# Antibody mutations against PurS

The target is phosphoribosylformylglycinamidine synthase subunit PurS, from the Terrabacteria group.

Target sequence: MAKVVVDVMPKAEILDPQGQAVAGALARLGVDGVGDVRQGKHFELEVDDSVDDETLQRVAATLLANPVIEDWVVTRA

Starting antibody Fv, numbered sequentially along each chain: VH: EVQLVESGGGLVKPGGSLKLSCAASGFTFSNYYMSWVRQSPEKRLEWVAEVNKDGSEKYYPDTLTGRFTISRDNAKNTLYLEMTSLRSEDTAMYYCASGERGRSYWGQGTLVTVSA VL: DIVMTQSPSSLAVSVGEKVTMSCRSSQSLLLEDYGTNGLAWFQQKPGQSPKMLIYWASTRASGVPDRFTGSGSGTDFTLTISSVQAEDLAVYYCKQFYSYYTFGGGTKLEIK

The two are predicted to dock like this:
């Protein structure tokens, strides 16, 4: 078994409504100096050594991320 | 200021080929997915292609038959669309497009006319 | 593919009047992880490229006047112009970004 990390973030062109909600809350709390906030997802997978990079990219693109609005990075530990 | 400038359009006979270019400036080109969108003479808008940040993944609507290839050269800040086996229904204004944080940026377009 | 249907195809109003136009999708555009819909509205003035007005069904893009309002959820969406101005002469398109991208056929707004 090997550890794999998949980090998922909204694409740069996407207006992140969850990040905007956080930024608004910080302003209401009087926290200054925080500009843009963007929220993502972090997945940690334990995979059989036989699972190749092509399969991991397909898992990320079809199940872990929404490829229309999100970008992802697969990293082997 | 973000700028997208398309070129390479023109008149071509059915079955012919064209390669469109889009010169990008005013932003870090390699951080953004890029797209082509076309507009027919009847003003219908149709997404044509998208490419990810490093050019490794390319996406097309099911309705296109694989006659179009999107690519990018991040060293030159340039997006490309290669079109082959052109048909009369491919006649359109072709736009290069990108976005940032809920804003969309479109070039002025390059006209492709496919006519016998 | 998700089919986007806009109505009416055209309309004409006087300056100051309220305008509503409809966009309907063949399936729900709700992105549950984001709590909103993958729908945008674009304005295309004569001789210009399209410009985004509304994102996530109801969020105005930067610099878009308050008279433009997007509403709706699921399969039924509306763009409203509360008091039409002469410069609003344009074709208005909806676009889904739930499953890649499809545009509606457009609604042409004319000023009497």
């Amino acid at each position: 078994m090997a550890k794999v990390v998949v980090d998922v973030m909204p694409k740069a062109e996407i207006l992140d409504p969850q990040g905007q909600a956080v930024a608004g809350a910080l302003a209401r709390l009087g926290v200054d100096g925080v500009g843009d906030v963007r929220q993502g997802k972090h997945f940690e997978l334990e995979v059989d050594d036989s699972v190749d990079d092509e399969t991991l990219q397909r898992v990320a693109a079809t199940l872990l991320a929404n490829p229309v609005i999100e970008d992802w990075v697969v990293t082997r530990a | 200021e973000v700028q997208l400038v398309e070129s390479g359009g023109g008149l071509v006979k059915p079955g012919g080929s064209l390669k469109l270019s889009c010169a990008a400036s005013g932003f870090t080109f390699s951080n953004y997915y890029m797209s082509w969108v076309r507009q027919s003479p009847e003003k219908r808008l149709e997404w044509v292609a998208e490419v990810n940040k490093d050019g490794s993944e390319k996406y097309y609507p099911d309705t296109l038959t694989g006659r179009f290839t999107i690519s990018r050269d991040n060293a030159k800040n340039t997006l490309y669309l290669e079109m082959t086996s052109l048909r009369s229904e491919d006649t359109a204004m072709y736009y290069c497009a990108s976005g940032e944080r809920g804003r969309s940026y479109w070039g002025q377009g390059t006209l492709v006319t496919v006519s016998a | 593919d998700i089919v986007m249907t806009q109505s009416p195809s055209s309309l004409a109003v006087s300056v100051g009047e309220k305008v509503t136009m409809s966009c309907r999708s063949s399936q729900s555009l709700l992105l549950e992880d984001y709590g909103t819909n993958g729908l945008a509205w674009f304005q295309q003035k004569p001789g210009q490229s399209p410009k985004m007005l509304i994102y996530w069904a109801s969020t105005r893009a930067s610099g878009v006047p308050d008279r433009f309002t997007g509403s709706g959820s699921g399969t039924d969406f509306t763009l409203t112009i509360s008091s039409v101005q002469a410069e609003d002469l344009a074709v208005y398109y909806c676009k889904q970004f739930y499953s890649y991208y499809t545009f509606g056929g457009g609604t042409k707004l004319e000023i009497k």

All structures and binding effects here are computed, and only experiments could confirm them.

## Round 1: heavy-chain G99D

Gly99, in CDR-H3, grazes target Glu13. Does G99D hurt predicted binding?

Result: Yes, badly, so the starting design remains the current lead. No reliable pose emerges, leaving the cause uncertain, but there may be little room for a side chain.

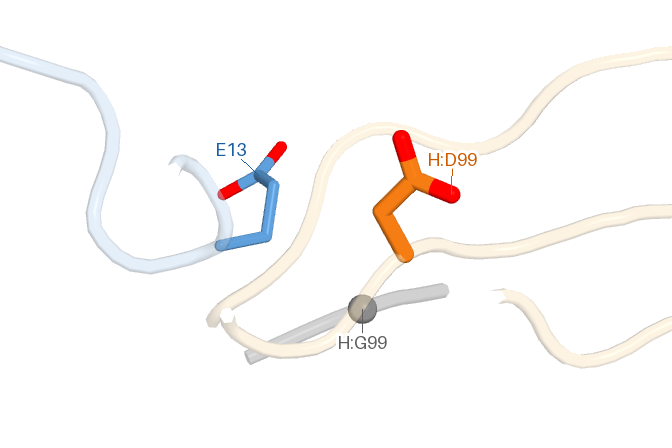
Heavy-chain G99D beside target Glu13, with the old side chain gray, the new one orange and target residues blue. Throughout, dashed lines are the polar contacts of just the one model drawn; the text goes by what most predictions agree on, which may be fewer bonds.

## Round 2: heavy-chain E57K and R101N

Glu57, in CDR-H2, has no steady contact. Arg101, in CDR-H3, hydrogen-bonds to the backbone of target Ala12 and Glu13 and pairs with Asp36, but lies against the like-charged Arg38. Is the predicted effect of these mutations on affinity positive, negative or null?

Result: Positive, and both are kept. Lys57 hydrogen-bonds to target Gln57 and rests against Trp72. Asn101 retains the backbone-to-backbone bonds and hydrogen-bonds to target Asp36 and Arg38, probably relieving repulsion. Neither mutation can be credited alone.

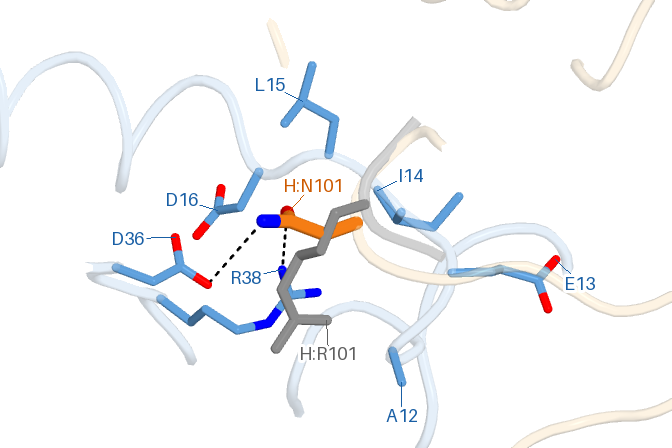
Heavy-chain R101N with target Ala12 through Asp16, Asp36 and Arg38.

## Round 3: heavy-chain N31D, Y32D and Y33G

In CDR-H1, Asn31 brushes target Ala12 and Tyr32 leans on it. Tyr33 contacts target Lys11 and hydrogen-bonds to Asp71. True or false: with these mutations, predicted binding falls below the current lead's.

Result: True, and they are dropped. Asp31 remains peripheral, Asp32 sits near the like-charged target Glu13, and Gly33 bonds to Glu13 through its backbone. Lost aromatic packing and added repulsion may both contribute.

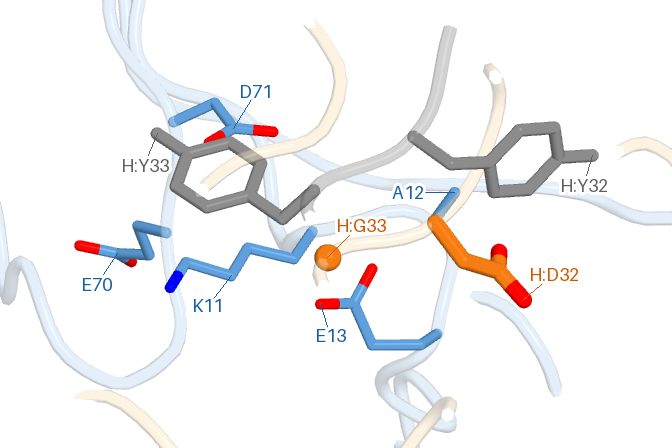
Heavy-chain Y33G and Y32D with target Lys11, Ala12, Glu13, Glu70 and Asp71.

## Round 4: light-chain Y34R

Tyr34, in CDR-L1, lies against target Pro17, Ile69 and Glu70, hydrogen-bonding to the last. Does Y34R cost anything in predicted binding?

Result: Yes, a great deal, so Tyr34 stays. Arginine forms a salt bridge with target Glu70 and still meets Ile69, but loses Pro17. A charge pair apparently cannot replace the ring's fit.

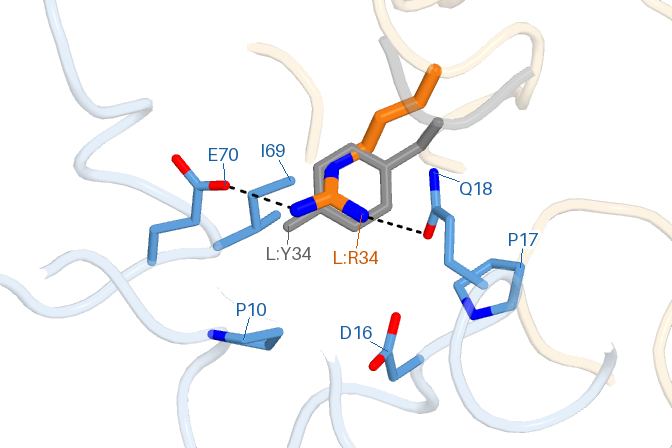
Light-chain Y34R among target Pro10, Asp16, Pro17, Gln18, Ile69 and Glu70.

## Round 5: light-chain W56L

Trp56, in CDR-L2, covers target Ile14, Leu15 and Pro17 and hydrogen-bonds to Leu15's backbone. Would W56L be expected to make the antibody stick better?

Result: No, predicted binding is far worse, and Trp56 stays. The complex cannot be modelled with confidence. Leucine lacks tryptophan's broad face and ring NH, either of which could matter.

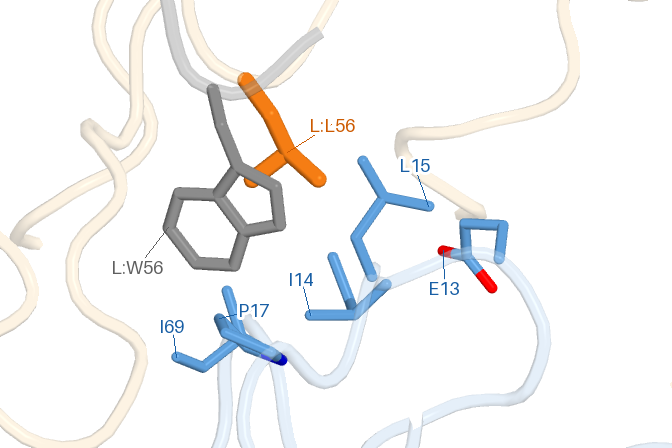
Light-chain W56L near target Glu13, Ile14, Leu15, Pro17 and Ile69.

## Round 6: heavy-chain N31D and N101S, light-chain F97Y

Asn31 skims target Ala12, while Asn101 bonds to target Ala12, Glu13, Asp36 and Arg38. Phe97, in CDR-L3, rests on target Ile69. Do these mutations hurt predicted binding?

Result: Yes, and none is kept. Asp31 and Tyr97 keep the old contacts, but Ser101 moves to target Ile14 and Leu15. This CDR-H3 shift may explain the loss, though no mutation is isolated.

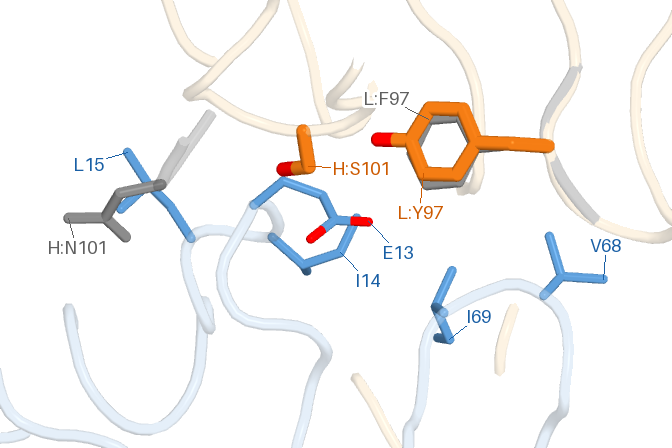
Heavy-chain N101S and light-chain F97Y with target Glu13 through Leu15, Val68 and Ile69, the old binder overlaid on the new pose.

## Round 7: light-chain Y100W

Tyr100, in CDR-L3, touches target Val68. Is the predicted effect of Y100W positive, negative or null?

Result: Positive, so Trp100 joins the current lead. It reaches target Pro67 as well as Val68, and the larger ring probably buries more nonpolar surface.

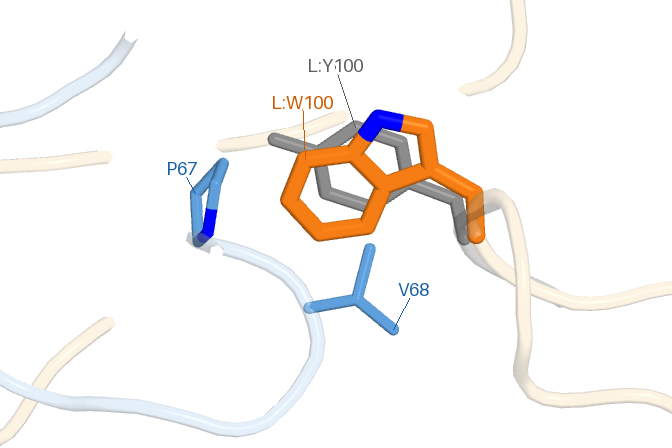
Light-chain Y100W beside target Pro67 and Val68.

## Round 8: heavy-chain G99K and N101S

Gly99 lightly touches target Ala12 and Glu13, while Asn101 bonds to their backbone and to Arg38. True or false: with these mutations, predicted binding no longer matches the current lead's.

Result: True, it is far weaker, and both are dropped. Lys99 reaches target Lys11 and Val68's backbone, while Ser101 merely rests against Glu13. Heavy-chain Glu50 loses its salt bridge to target Lys11, suggesting that the rearrangement disturbs neighboring contacts.

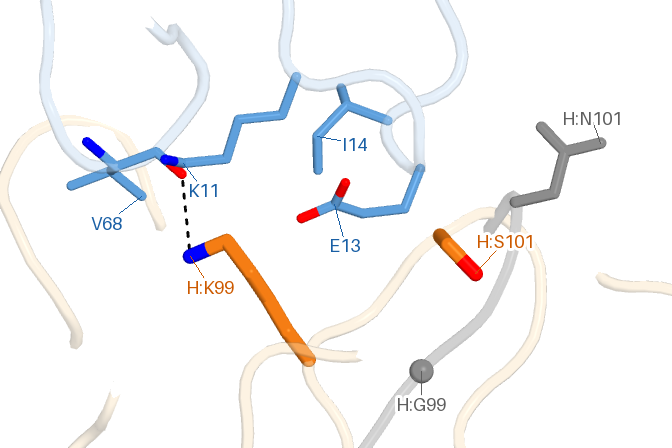
Heavy-chain N101S and G99K with target Lys11, Glu13, Ile14 and Val68, the old binder overlaid on the new pose.

## Round 9: heavy-chain N101V

Asn101 still bonds to target Ala12, Glu13 and Arg38. Does N101V alone cost any predicted binding?

Result: Yes, so Asn101 stays. Valine only skims the target, and heavy-chain Gly102 loses its backbone bond to target Glu13. As with serine, the Arg38 bond disappears, suggesting that a polar side chain with enough reach steadies the loop.

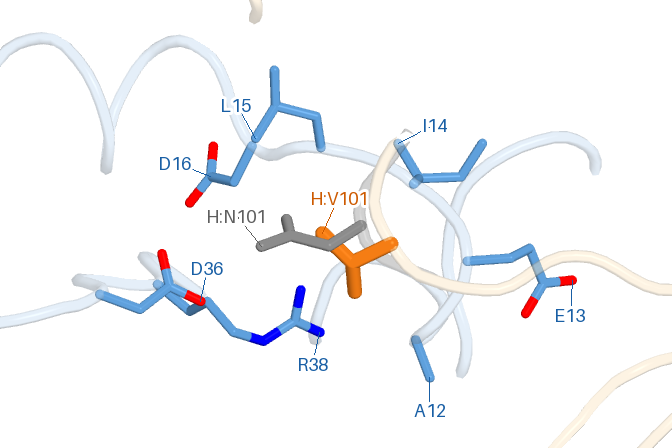
Heavy-chain N101V with target Ala12 through Asp16, Asp36 and Arg38.

## Round 10: light-chain Y55M

Framework residue Tyr55 lies against target Ile14 and Leu15. Is Y55M predicted to make the antibody stick better?

Result: Yes, and it is carried forward. Methionine touches the same residues, while light-chain Trp56 trades packing against target Leu15 for Ile69. A flexible side chain may fit better, but hydrogen bonds are lost elsewhere, and the contacts do not clearly explain the gain.

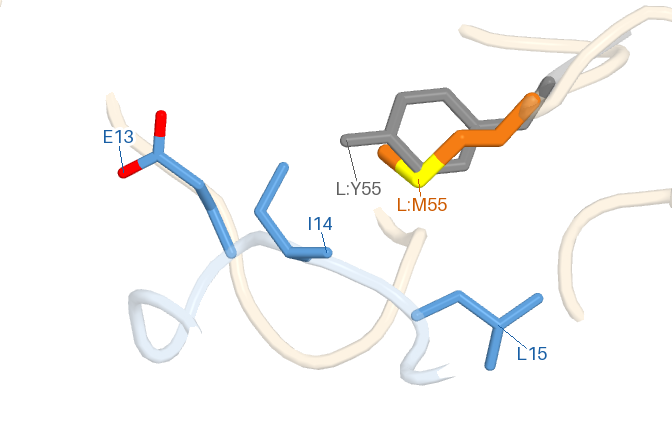
Light-chain Y55M beside target Glu13, Ile14 and Leu15.

## Round 11: heavy-chain N31D and Y32H, light-chain T36E

Asn31 grazes target Ala12, and Tyr32 rests against it. Thr36, in CDR-L1, has no lasting contact. Do these mutations hurt predicted binding?

Result: No, they help, and all enter the current lead. Asp31 and His32 preserve the Ala12 contacts, while Glu36 reaches target Pro17. That added packing may contribute, but the individual effects cannot be separated.

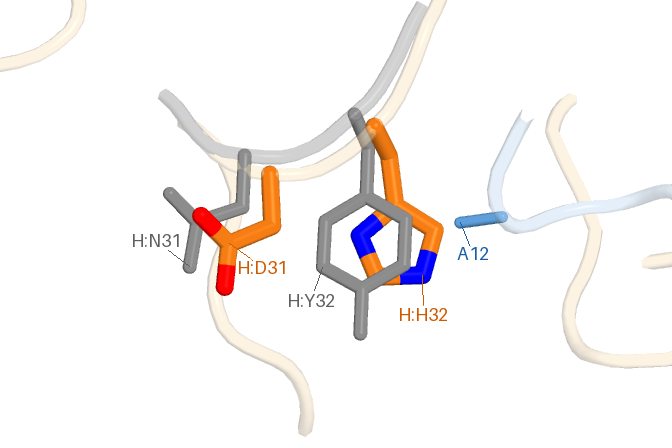
Heavy-chain Y32H and N31D beside target Ala12.

## Round 12: heavy-chain G102D

Gly102, in CDR-H3, forms a backbone-to-backbone hydrogen bond with target Glu13. Is the predicted effect of G102D positive, negative or null?

Result: Essentially null, so Gly102 stays. The bond disappears and Asp102 only brushes target Leu15. Heavy-chain Asn101 takes over a Leu15 contact from light-chain Thr59, perhaps compensating.

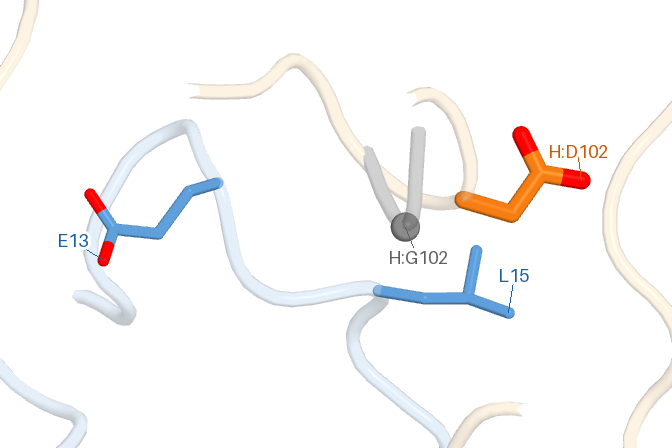
Heavy-chain G102D near target Glu13 and Leu15.

## Round 13: heavy-chain G102T

The current lead retains Gly102's bond to target Glu13. True or false: with G102T, the antibody is predicted to bind less well.

Result: False; it does about as well, and the current lead is unchanged. Threonine gives up the bond and settles against target Leu15. The position seems to tolerate small side chains.

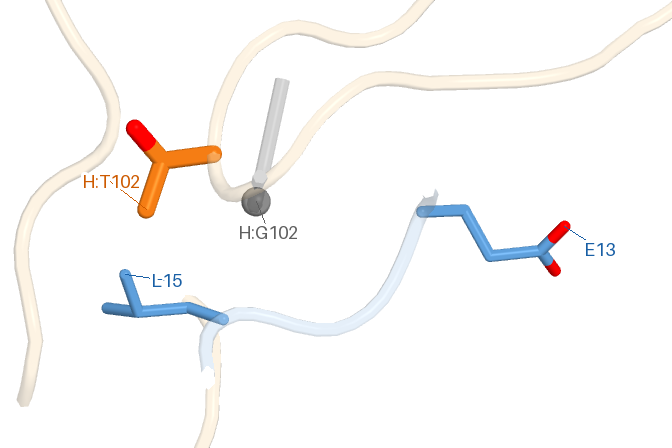
Heavy-chain G102T near target Glu13 and Leu15.

## Round 14: light-chain W56I

Trp56 now contacts target Ile14 and Pro17 and bonds to Leu15's backbone. Does W56I cost any predicted binding?

Result: Yes, heavily, so Trp56 stays. Isoleucine touches target Ile14 and Leu15 but loses Pro17 and the hydrogen bond. Heavy-chain Lys53 also loses its salt bridge to target Asp71. Together with leucine, this suggests that hydrophobicity alone is insufficient.

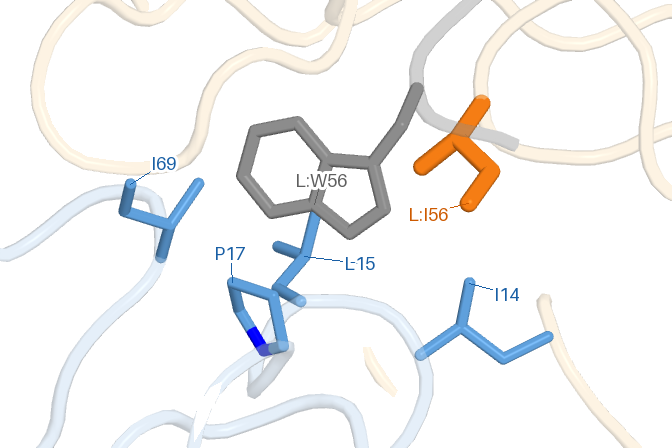
Light-chain W56I with target Ile14, Leu15, Pro17 and Ile69.

## Round 15: heavy-chain K53Y and G99S, light-chain D33L

Lys53, in CDR-H2, forms a salt bridge with target Asp71. Gly99 skims target Ala12 and Glu13, and Asp33, in CDR-L1, grazes target Gln18. Are these mutations expected to make the antibody stick better?

Result: No, predicted binding is much worse, and all are dropped. Tyr53 touches target Asp71 and bonds to Ala12's backbone, Ser99 meets Glu13, and Leu33 has no steady partner. Heavy-chain Lys57 leaves target Gln57 and pairs with Asp71. Losing Lys53 or crowding position 99 could be responsible.

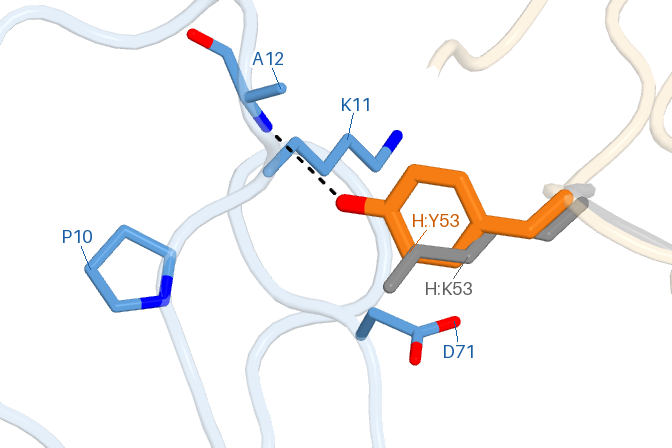
Heavy-chain K53Y with target Pro10, Lys11, Ala12 and Asp71.

## The final design

The best design comes from round 11 and is predicted to bind far better than the start, with a confidently modelled interface. It carries heavy-chain N31D, Y32H, E57K and R101N, and light-chain T36E, Y55M and Y100W.

Final sequence: VH: EVQLVESGGGLVKPGGSLKLSCAASGFTFSDHYMSWVRQSPEKRLEWVAEVNKDGSKKYYPDTLTGRFTISRDNAKNTLYLEMTSLRSEDTAMYYCASGENGRSYWGQGTLVTVSA VL: DIVMTQSPSSLAVSVGEKVTMSCRSSQSLLLEDYGENGLAWFQQKPGQSPKMLIMWASTRASGVPDRFTGSGSGTDFTLTISSVQAEDLAVYYCKQFYSWYTFGGGTKLEIK

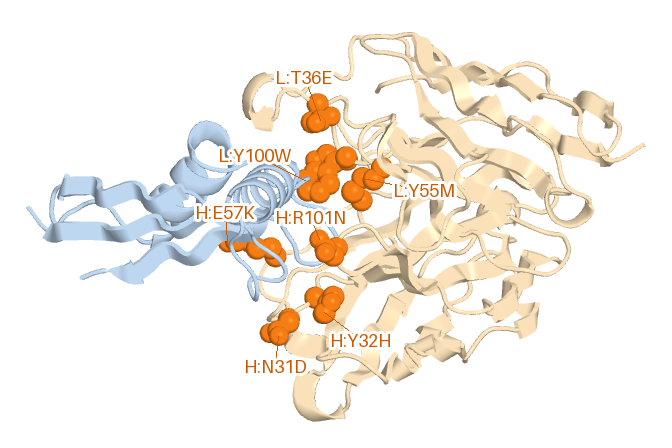
The final complex, with the target pale blue, the binder pale orange and side chains differing from the start as orange spheres.

## What this target wants

The predictions favor broad, mostly aromatic side chains over the target's nonpolar loops. Light-chain Trp56 and the flexible Met55 cover target Ile14 through Pro17, Tyr34 spans Pro17, Ile69 and Glu70, and Trp100 covers Pro67 and Val68.

On the heavy chain, the favored design pairs Glu50 with target Lys11 and Lys53 with Asp71, with the Tyr33 ring touching both. Lys57 reaches target Gln57 and Trp72, and neutral, polar Asn101 bonds to Ala12 and Arg38. Position 102 is more forgiving.

The predictions argue against aliphatic replacements for light-chain Trp56, arginine at light-chain 34, and valine or serine at heavy-chain 101. Stripping both rings from heavy-chain 32 and 33 also looks risky. Heavy-chain 99 is best left as glycine: every design replacing it fares far worse, although only aspartate is tested alone.